The target is a filamentous hemagglutinin N-terminal domain-containing protein from Oceanivirga salmonicida.

Target sequence: IVVDKDTDAYLKEKNGTKIVNIATPTKKGVSHSKFKDFSVDKNGAVINNKYEDSRSELINDTVEGNKNLKEGVAKVALFDVTGQNKSELKGTIEALSKNDLSVILSNENGITVDGANFINIHNMTLTTSKVKDNDGKLEYSKL

Starting minibinder: MEIRERWHEEEERWEYEGENFTVAEIERFANARIAAERGSPDVKVILELTINSRGGFTLRIRRAN

All structures here are computed, and each edit's effect is inferred from a predicted interface rather than measured.

## Histidine at 27

Glu27, in the binder's helix, rests against target Val113 and Asp114 and hydrogen-bonds to the backbone of Asp114 and Gly115. How would p.Glu27His change engagement with the target?

Predicted engagement is essentially unchanged, so the starting design remains the current lead. His27 keeps only the Val113 contact, while binder Ile46 picks up target Ser129. Removing a negative charge beside Asp114 may offset the lost hydrogen bonds.

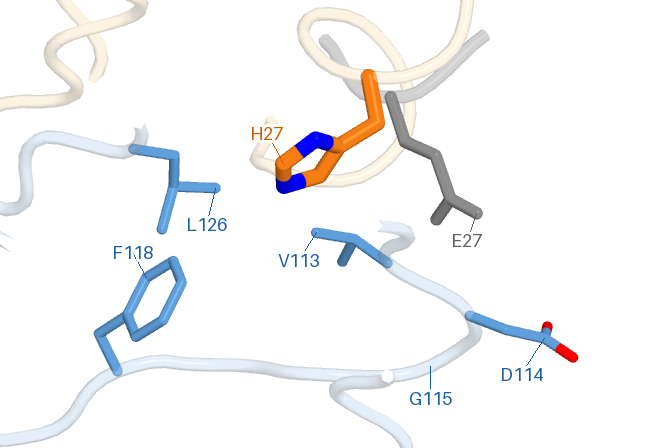
The p.Glu27His edit (old side chain gray, new one orange) beside target Val113, Asp114 and Gly115 (blue). Here and below, any dashes link polar atoms that lie close in one sampled model; the discussion ignores those that don't recur across predictions.

## Two edits in the third strand

In the binder's third strand, Ile46 lies against target Lys142 and Leu143, and Ile51 pairs its backbone with target Met124. True or false: p.Ile46Val with p.Ile51Pro changes binding very little?

False; predicted binding deteriorates sharply, and the mutant cannot be placed reliably. Proline lacks the backbone NH used in strand pairing, making it the likelier cause, though the shorter valine may contribute.

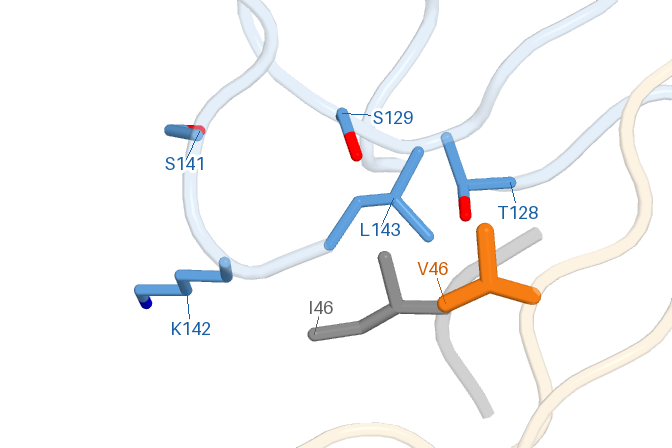
The p.Ile46Val edit, laid onto the earlier pose, near target Ser129, Lys142 and Leu143.

## Proline at 60

Arg60, in the binder's fourth strand, only grazes target Tyr140 and Leu143. Would you expect p.Arg60Pro to help?

No, it should hinder engagement severely. Pro60 still brushes Leu143, so the contacts explain little. Proline probably disturbs the binder's own sheet, which supports the binding strand.

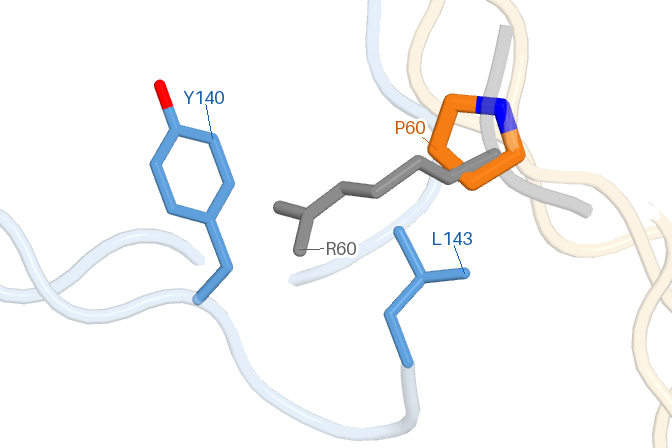
The p.Arg60Pro edit with target Tyr140 and Leu143.

## A pair of lysines

Binder Ile51 pairs with target Met124, while Arg60 sits at the fringe. What do p.Ile51Lys and p.Arg60Lys do to the interaction?

They loosen it drastically in the prediction, leaving no trustworthy placement. Arginine to lysine is conservative, so suspicion falls on position 51, where a charge may be unwelcome in place of a hydrophobic side chain.

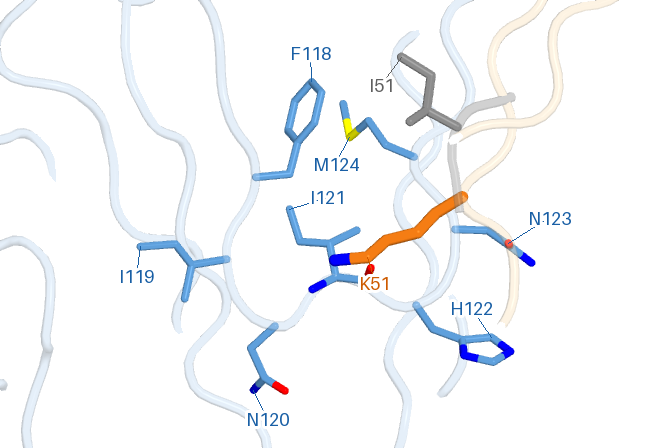
The p.Ile51Lys edit, laid onto the earlier pose, near target Phe118, Ile121 and Met124.

## Aspartate at 53

Ser53, in the loop after the binder's third strand, bonds backbone to backbone with target His122. How would p.Ser53Asp change engagement?

It strengthens predicted engagement, and this mutant becomes the current lead. Asp53 keeps the backbone bond, nestles against His122 and adds a side-chain hydrogen bond to it. A carboxylate is a good partner for histidine, which plausibly explains the gain.

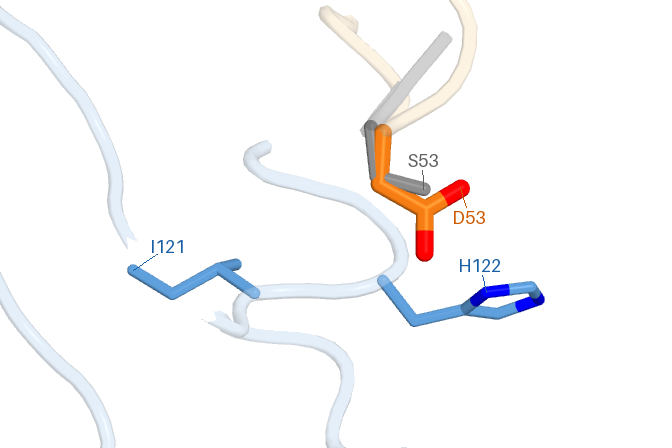
The p.Ser53Asp edit with target Ile121 and His122.

## Aspartate at 48, glutamine at 62

Glu48, in the binder's third strand, lies across target Thr125, Thr127, Tyr140 and Leu143. Arg62, in the fourth, hydrogen-bonds to the backbone of target Lys142. True or false: p.Glu48Asp with p.Arg62Gln makes little difference?

False; predicted binding deteriorates. Asp48 holds on to Leu143 alone, and Gln62 loses the Lys142 bond, merely skimming Leu143. Both side chains are shorter, and either could be responsible.

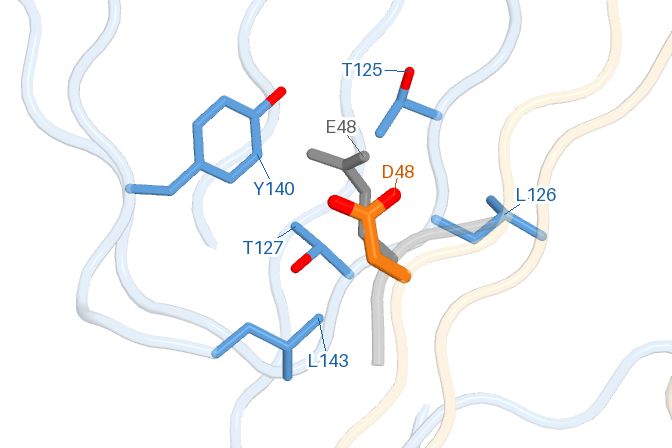
The p.Glu48Asp edit with target Thr125, Thr127, Tyr140 and Leu143.

## Histidine at 48, glutamate at 62

The current lead still has Glu48 across that patch and Arg62 bonded to target Lys142. Would you expect p.Glu48His with p.Arg62Glu to help?

No, the pair should hinder engagement. His48 keeps the glutamate's contacts and adds a hydrogen bond to Thr127, but Glu62 only grazes Lys142 and Leu143. Both mutants lacking Arg62 fare worse, which suggests its bond matters, although neither isolates it.

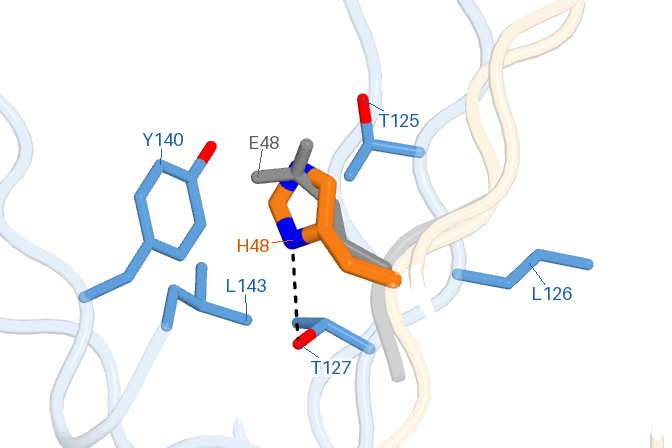
The p.Glu48His edit with target Thr125, Thr127, Tyr140 and Leu143.

## Aspartate at 27, tyrosine at 50

Binder Glu27 reaches target Val113 through Gly115, while Thr50 touches target Asn123 and hydrogen-bonds to Thr125. What do p.Glu27Asp and p.Thr50Tyr do to the interaction?

They loosen the modelled interaction so much that no dependable arrangement emerges. A bulky ring might crowd the paired strands where threonine fits, but this mutant alone cannot separate the edits.

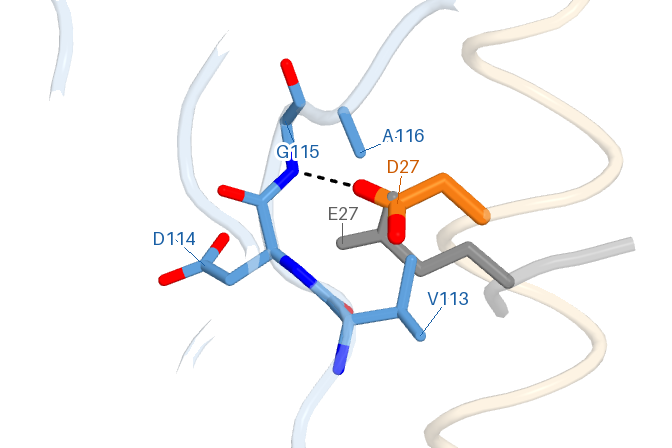
The p.Glu27Asp edit beside target Val113, Asp114 and Gly115.

## Isoleucine at 60

Binder Arg60 makes only glancing contact with target Leu143. How would p.Arg60Ile change engagement?

Predicted engagement stays about level, and the edit is not kept. Ile60 meets Leu143 just as lightly. Isoleucine suits a strand, supporting the idea that proline's problem here lies in the backbone.

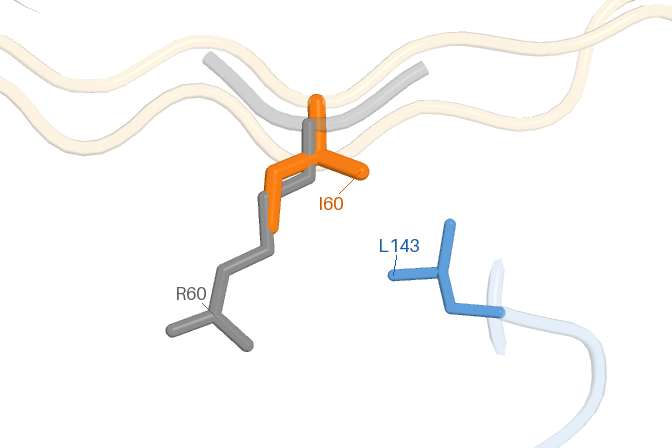
The p.Arg60Ile edit with target Leu143.

## Threonine at 27, arginine at 53

Binder Glu27 bonds to the backbone of target Asp114 and Gly115, and Asp53 bonds to target His122. True or false: p.Glu27Thr with p.Asp53Arg changes binding very little?

False; predicted binding deteriorates. Thr27 touches only Val113. Arg53 lies against Ile121 and His122 and bonds to Asn120, while binder Asn52 gains a bond to target Asn123. These additions apparently fail to make up for losing the side-chain bond to His122, Glu27's bonds, or both.

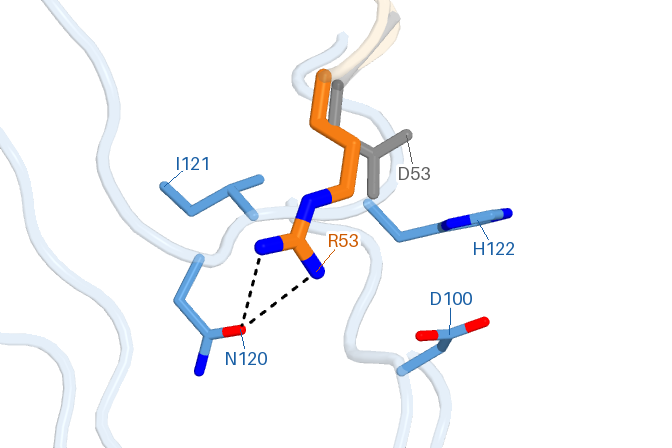
The p.Asp53Arg edit with target Asp100, Asn120, Ile121 and His122.

## Aromatics at 23 and 48

Val23, in the binder's helix, leans on target Phe118, and Glu48 spans target Thr125, Thr127, Tyr140 and Leu143. Would you expect p.Val23Tyr with p.Glu48Trp to help?

No, predicted engagement seems unaffected, and neither is kept. Tyr23 adds contact with Asn117 and a hydrogen bond to Phe118's backbone, while Trp48 covers the old patch except Leu143. There seems to be room for large rings, with no net reward.

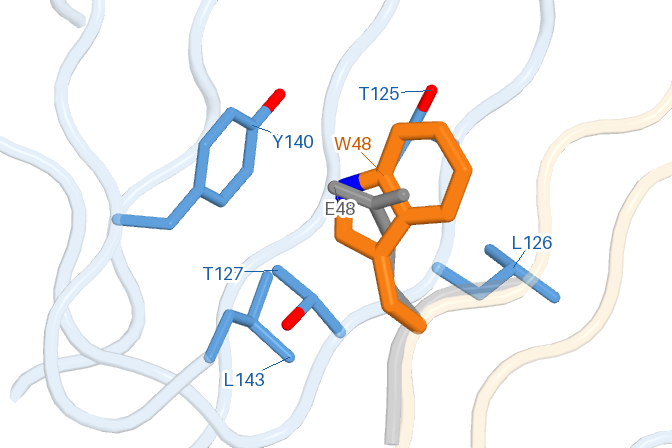
The p.Glu48Trp edit with target Thr125, Thr127, Tyr140 and Leu143.

## Tyrosine at 47, arginine at 50

Binder Leu47 bonds through its backbone to target Thr127 and Thr128, and Thr50 bonds to target Thr125. What do p.Leu47Tyr and p.Thr50Arg do to the interaction?

Nothing notable; the predicted interaction holds, and the current lead stays. Tyr47 keeps the backbone bonds, settles against Thr128 and hydrogen-bonds to the backbone of target Ile111. Arg50 touches Thr125 without bonding and leaves Asn123, while Glu48 loses Tyr140. Gains and losses may cancel.

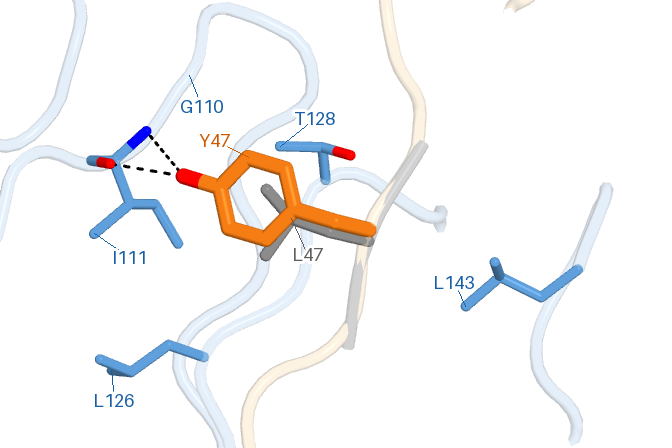
The p.Leu47Tyr edit with target Ile111, Leu126 and Thr128.

## Tyrosine at 47, serine at 48

Binder Leu47 again starts with only backbone bonds to target Thr127 and Thr128, beside Glu48 on its patch around target Tyr140. How would p.Leu47Tyr with p.Glu48Ser change engagement?

The pair strengthens predicted engagement, and both edits join Asp53 in the current lead. Tyr47 again reaches Ile111 and Thr128, now with Thr50 intact. Ser48 hardly meets the target, but binder Ile46 gains Ser129 and Arg62 gains Leu143. The tyrosine's bond, the removal of an acid, or both could be responsible.

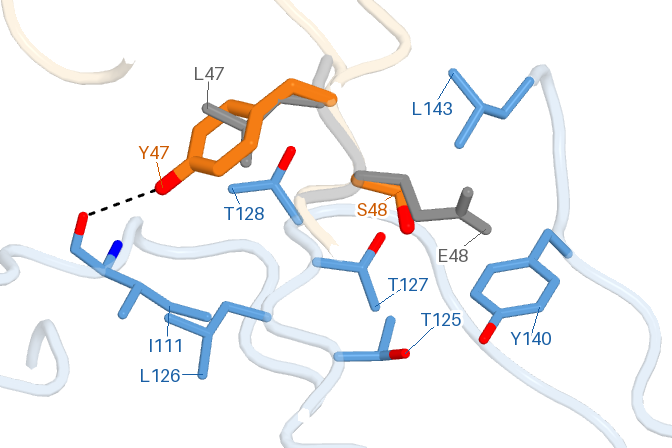
The p.Leu47Tyr and p.Glu48Ser edits with target Ile111, Thr127, Thr128, Tyr140 and Leu143.

## Aspartate at 48

Binder Ser48 just skims target Thr125 through Thr127, Tyr140 and Leu143. True or false: p.Ser48Asp changes binding very little?

False; predicted binding deteriorates. Asp48 presses against Thr127 and Leu143, while the new contacts of Ile46 and Arg62 disappear. A short charged side chain probably sits poorly on this uncharged patch, and aspartate is also a weak strand former.

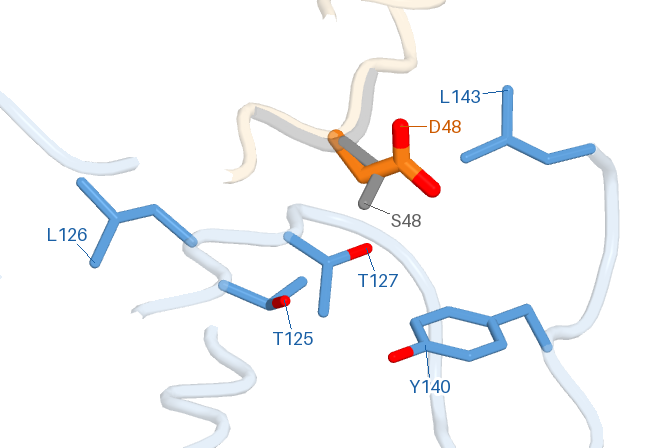
The p.Ser48Asp edit with target Thr125, Thr127, Tyr140 and Leu143.

## Phenylalanine at 27, histidine at 49

Binder Glu27 touches target Val113 and Asp114 and bonds to Gly115's backbone, while Leu49 pairs with target Leu126. Would you expect p.Glu27Phe with p.Leu49His to help?

No, they should hinder engagement. Phe27 trades its polar contacts for a hydrophobic cluster of Val113, Phe118 and Leu126. His49 keeps the pairing, and binder Val45 gains a backbone bond to target Thr128. The contacts leave the decline unexplained, though a polar histidine may substitute poorly for leucine.

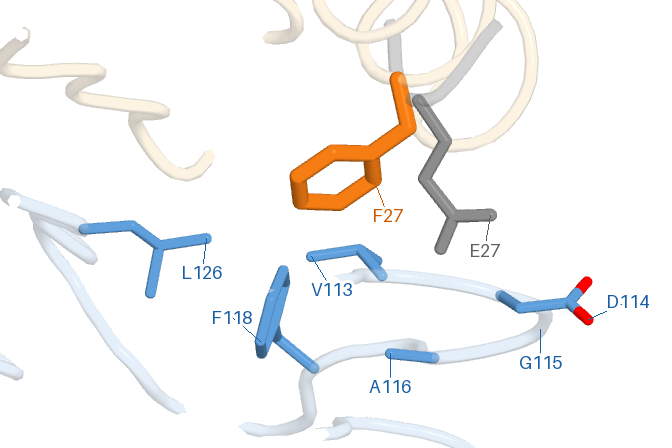
The p.Glu27Phe edit with target Val113, Asp114, Phe118 and Leu126.

## Glutamine at 48

Binder Ser48 has only faint contact with the target patch around Thr127 and Tyr140. What does p.Ser48Gln do to the interaction?

Nothing notable in the prediction, so serine stays. Gln48 lies against Thr125, Thr127 and Tyr140, much as glutamate does, but without the charge. Since it matches serine while aspartate falls short, covering this patch seems less important than what kind of group sits there.

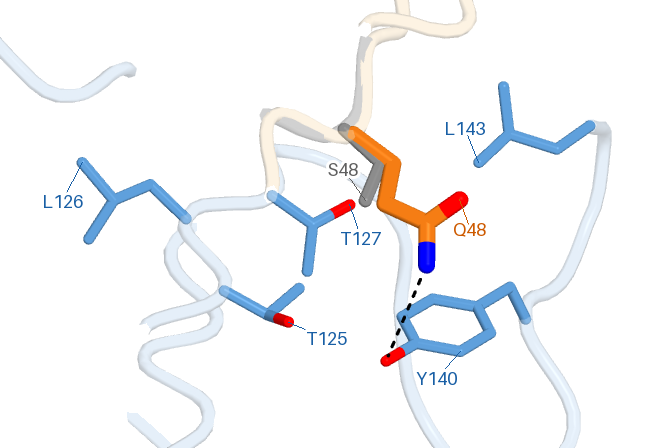
The p.Ser48Gln edit with target Thr125, Thr127 and Tyr140.

## Aspartate at 27, isoleucine at 49

Binder Glu27 still spans target Val113 through Gly115, and Leu49 pairs with target Leu126. How would p.Glu27Asp with p.Leu49Ile change engagement?

They leave predicted engagement about the same and are not kept. Asp27 touches only Val113, and Ile49 preserves the pairing. Aspartate's acceptability here points to p.Thr50Tyr as the likelier cause of the earlier collapse, though the backgrounds differ.

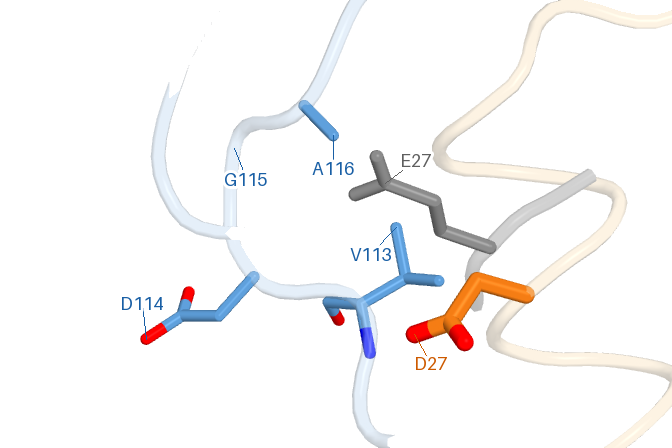
The p.Glu27Asp edit near target Val113, Asp114 and Gly115.

## Glutamate at 60

In the current lead, binder Arg60 rests on target Leu143. True or false: p.Arg60Glu changes binding very little?

True, by prediction, and the current lead stands. Glu60 has no lasting contact with the target, so both the charge and the Leu143 contact appear dispensable here.

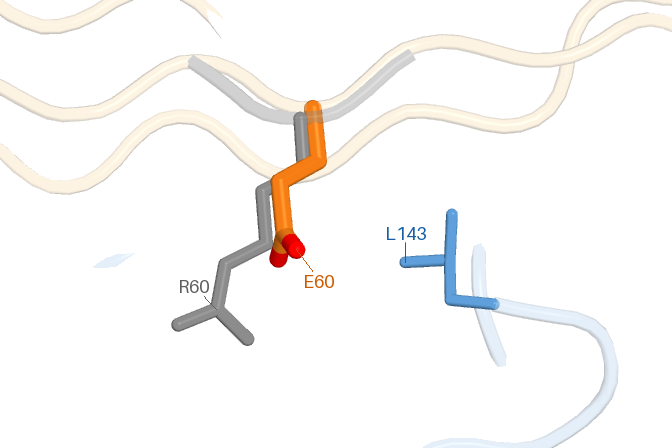
The p.Arg60Glu edit near target Leu143.

## What this target wants

The best design carries p.Leu47Tyr, p.Glu48Ser and p.Ser53Asp. Its interface is confidently modelled, and it is predicted to engage far better than the start.

Final sequence: MEIRERWHEEEERWEYEGENFTVAEIERFANARIAAERGSPDVKVIYSLTINDRGGFTLRIRRAN

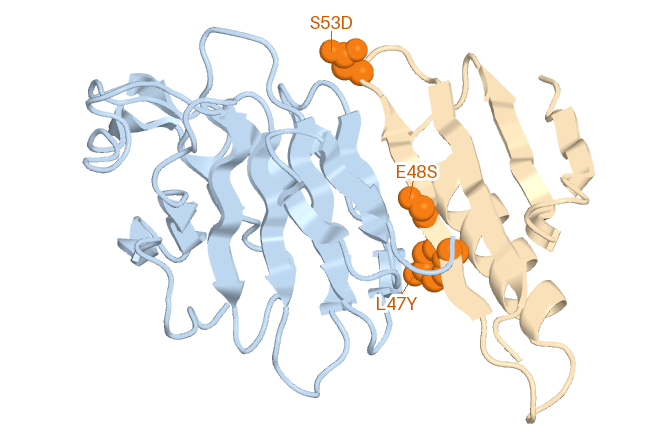
The final complex, with the target pale blue, the binder pale orange and the changed side chains as orange spheres.

The predictions favor a binder that pairs a strand with the target's, joining the backbones of binder positions 47, 49, 51 and 53 to target Thr128, Leu126, Met124 and His122. They favor hydrophobic side chains at 49 and 51, threonine at 50 to bond with Thr125, and aspartate at 53 to engage His122, despite nearby target Asp100. Tyrosine at 47, reaching Ile111, does best alongside a neutral serine or glutamine at 48.

Binder Ile46 and Arg62 hold target Lys142 and Leu143 and look worth keeping. In the helix, Val23 meets target Phe118 and Asn31 bonds to Val113's backbone. Position 27 appears fairly tolerant, as does 60.

The clearest things to avoid are proline at 60 and aspartate at 48, each unfavorable on its own. Proline or lysine at 51, tyrosine at 50, histidine at 49 and arginine at 53 are also suspect, though each appears only alongside another edit.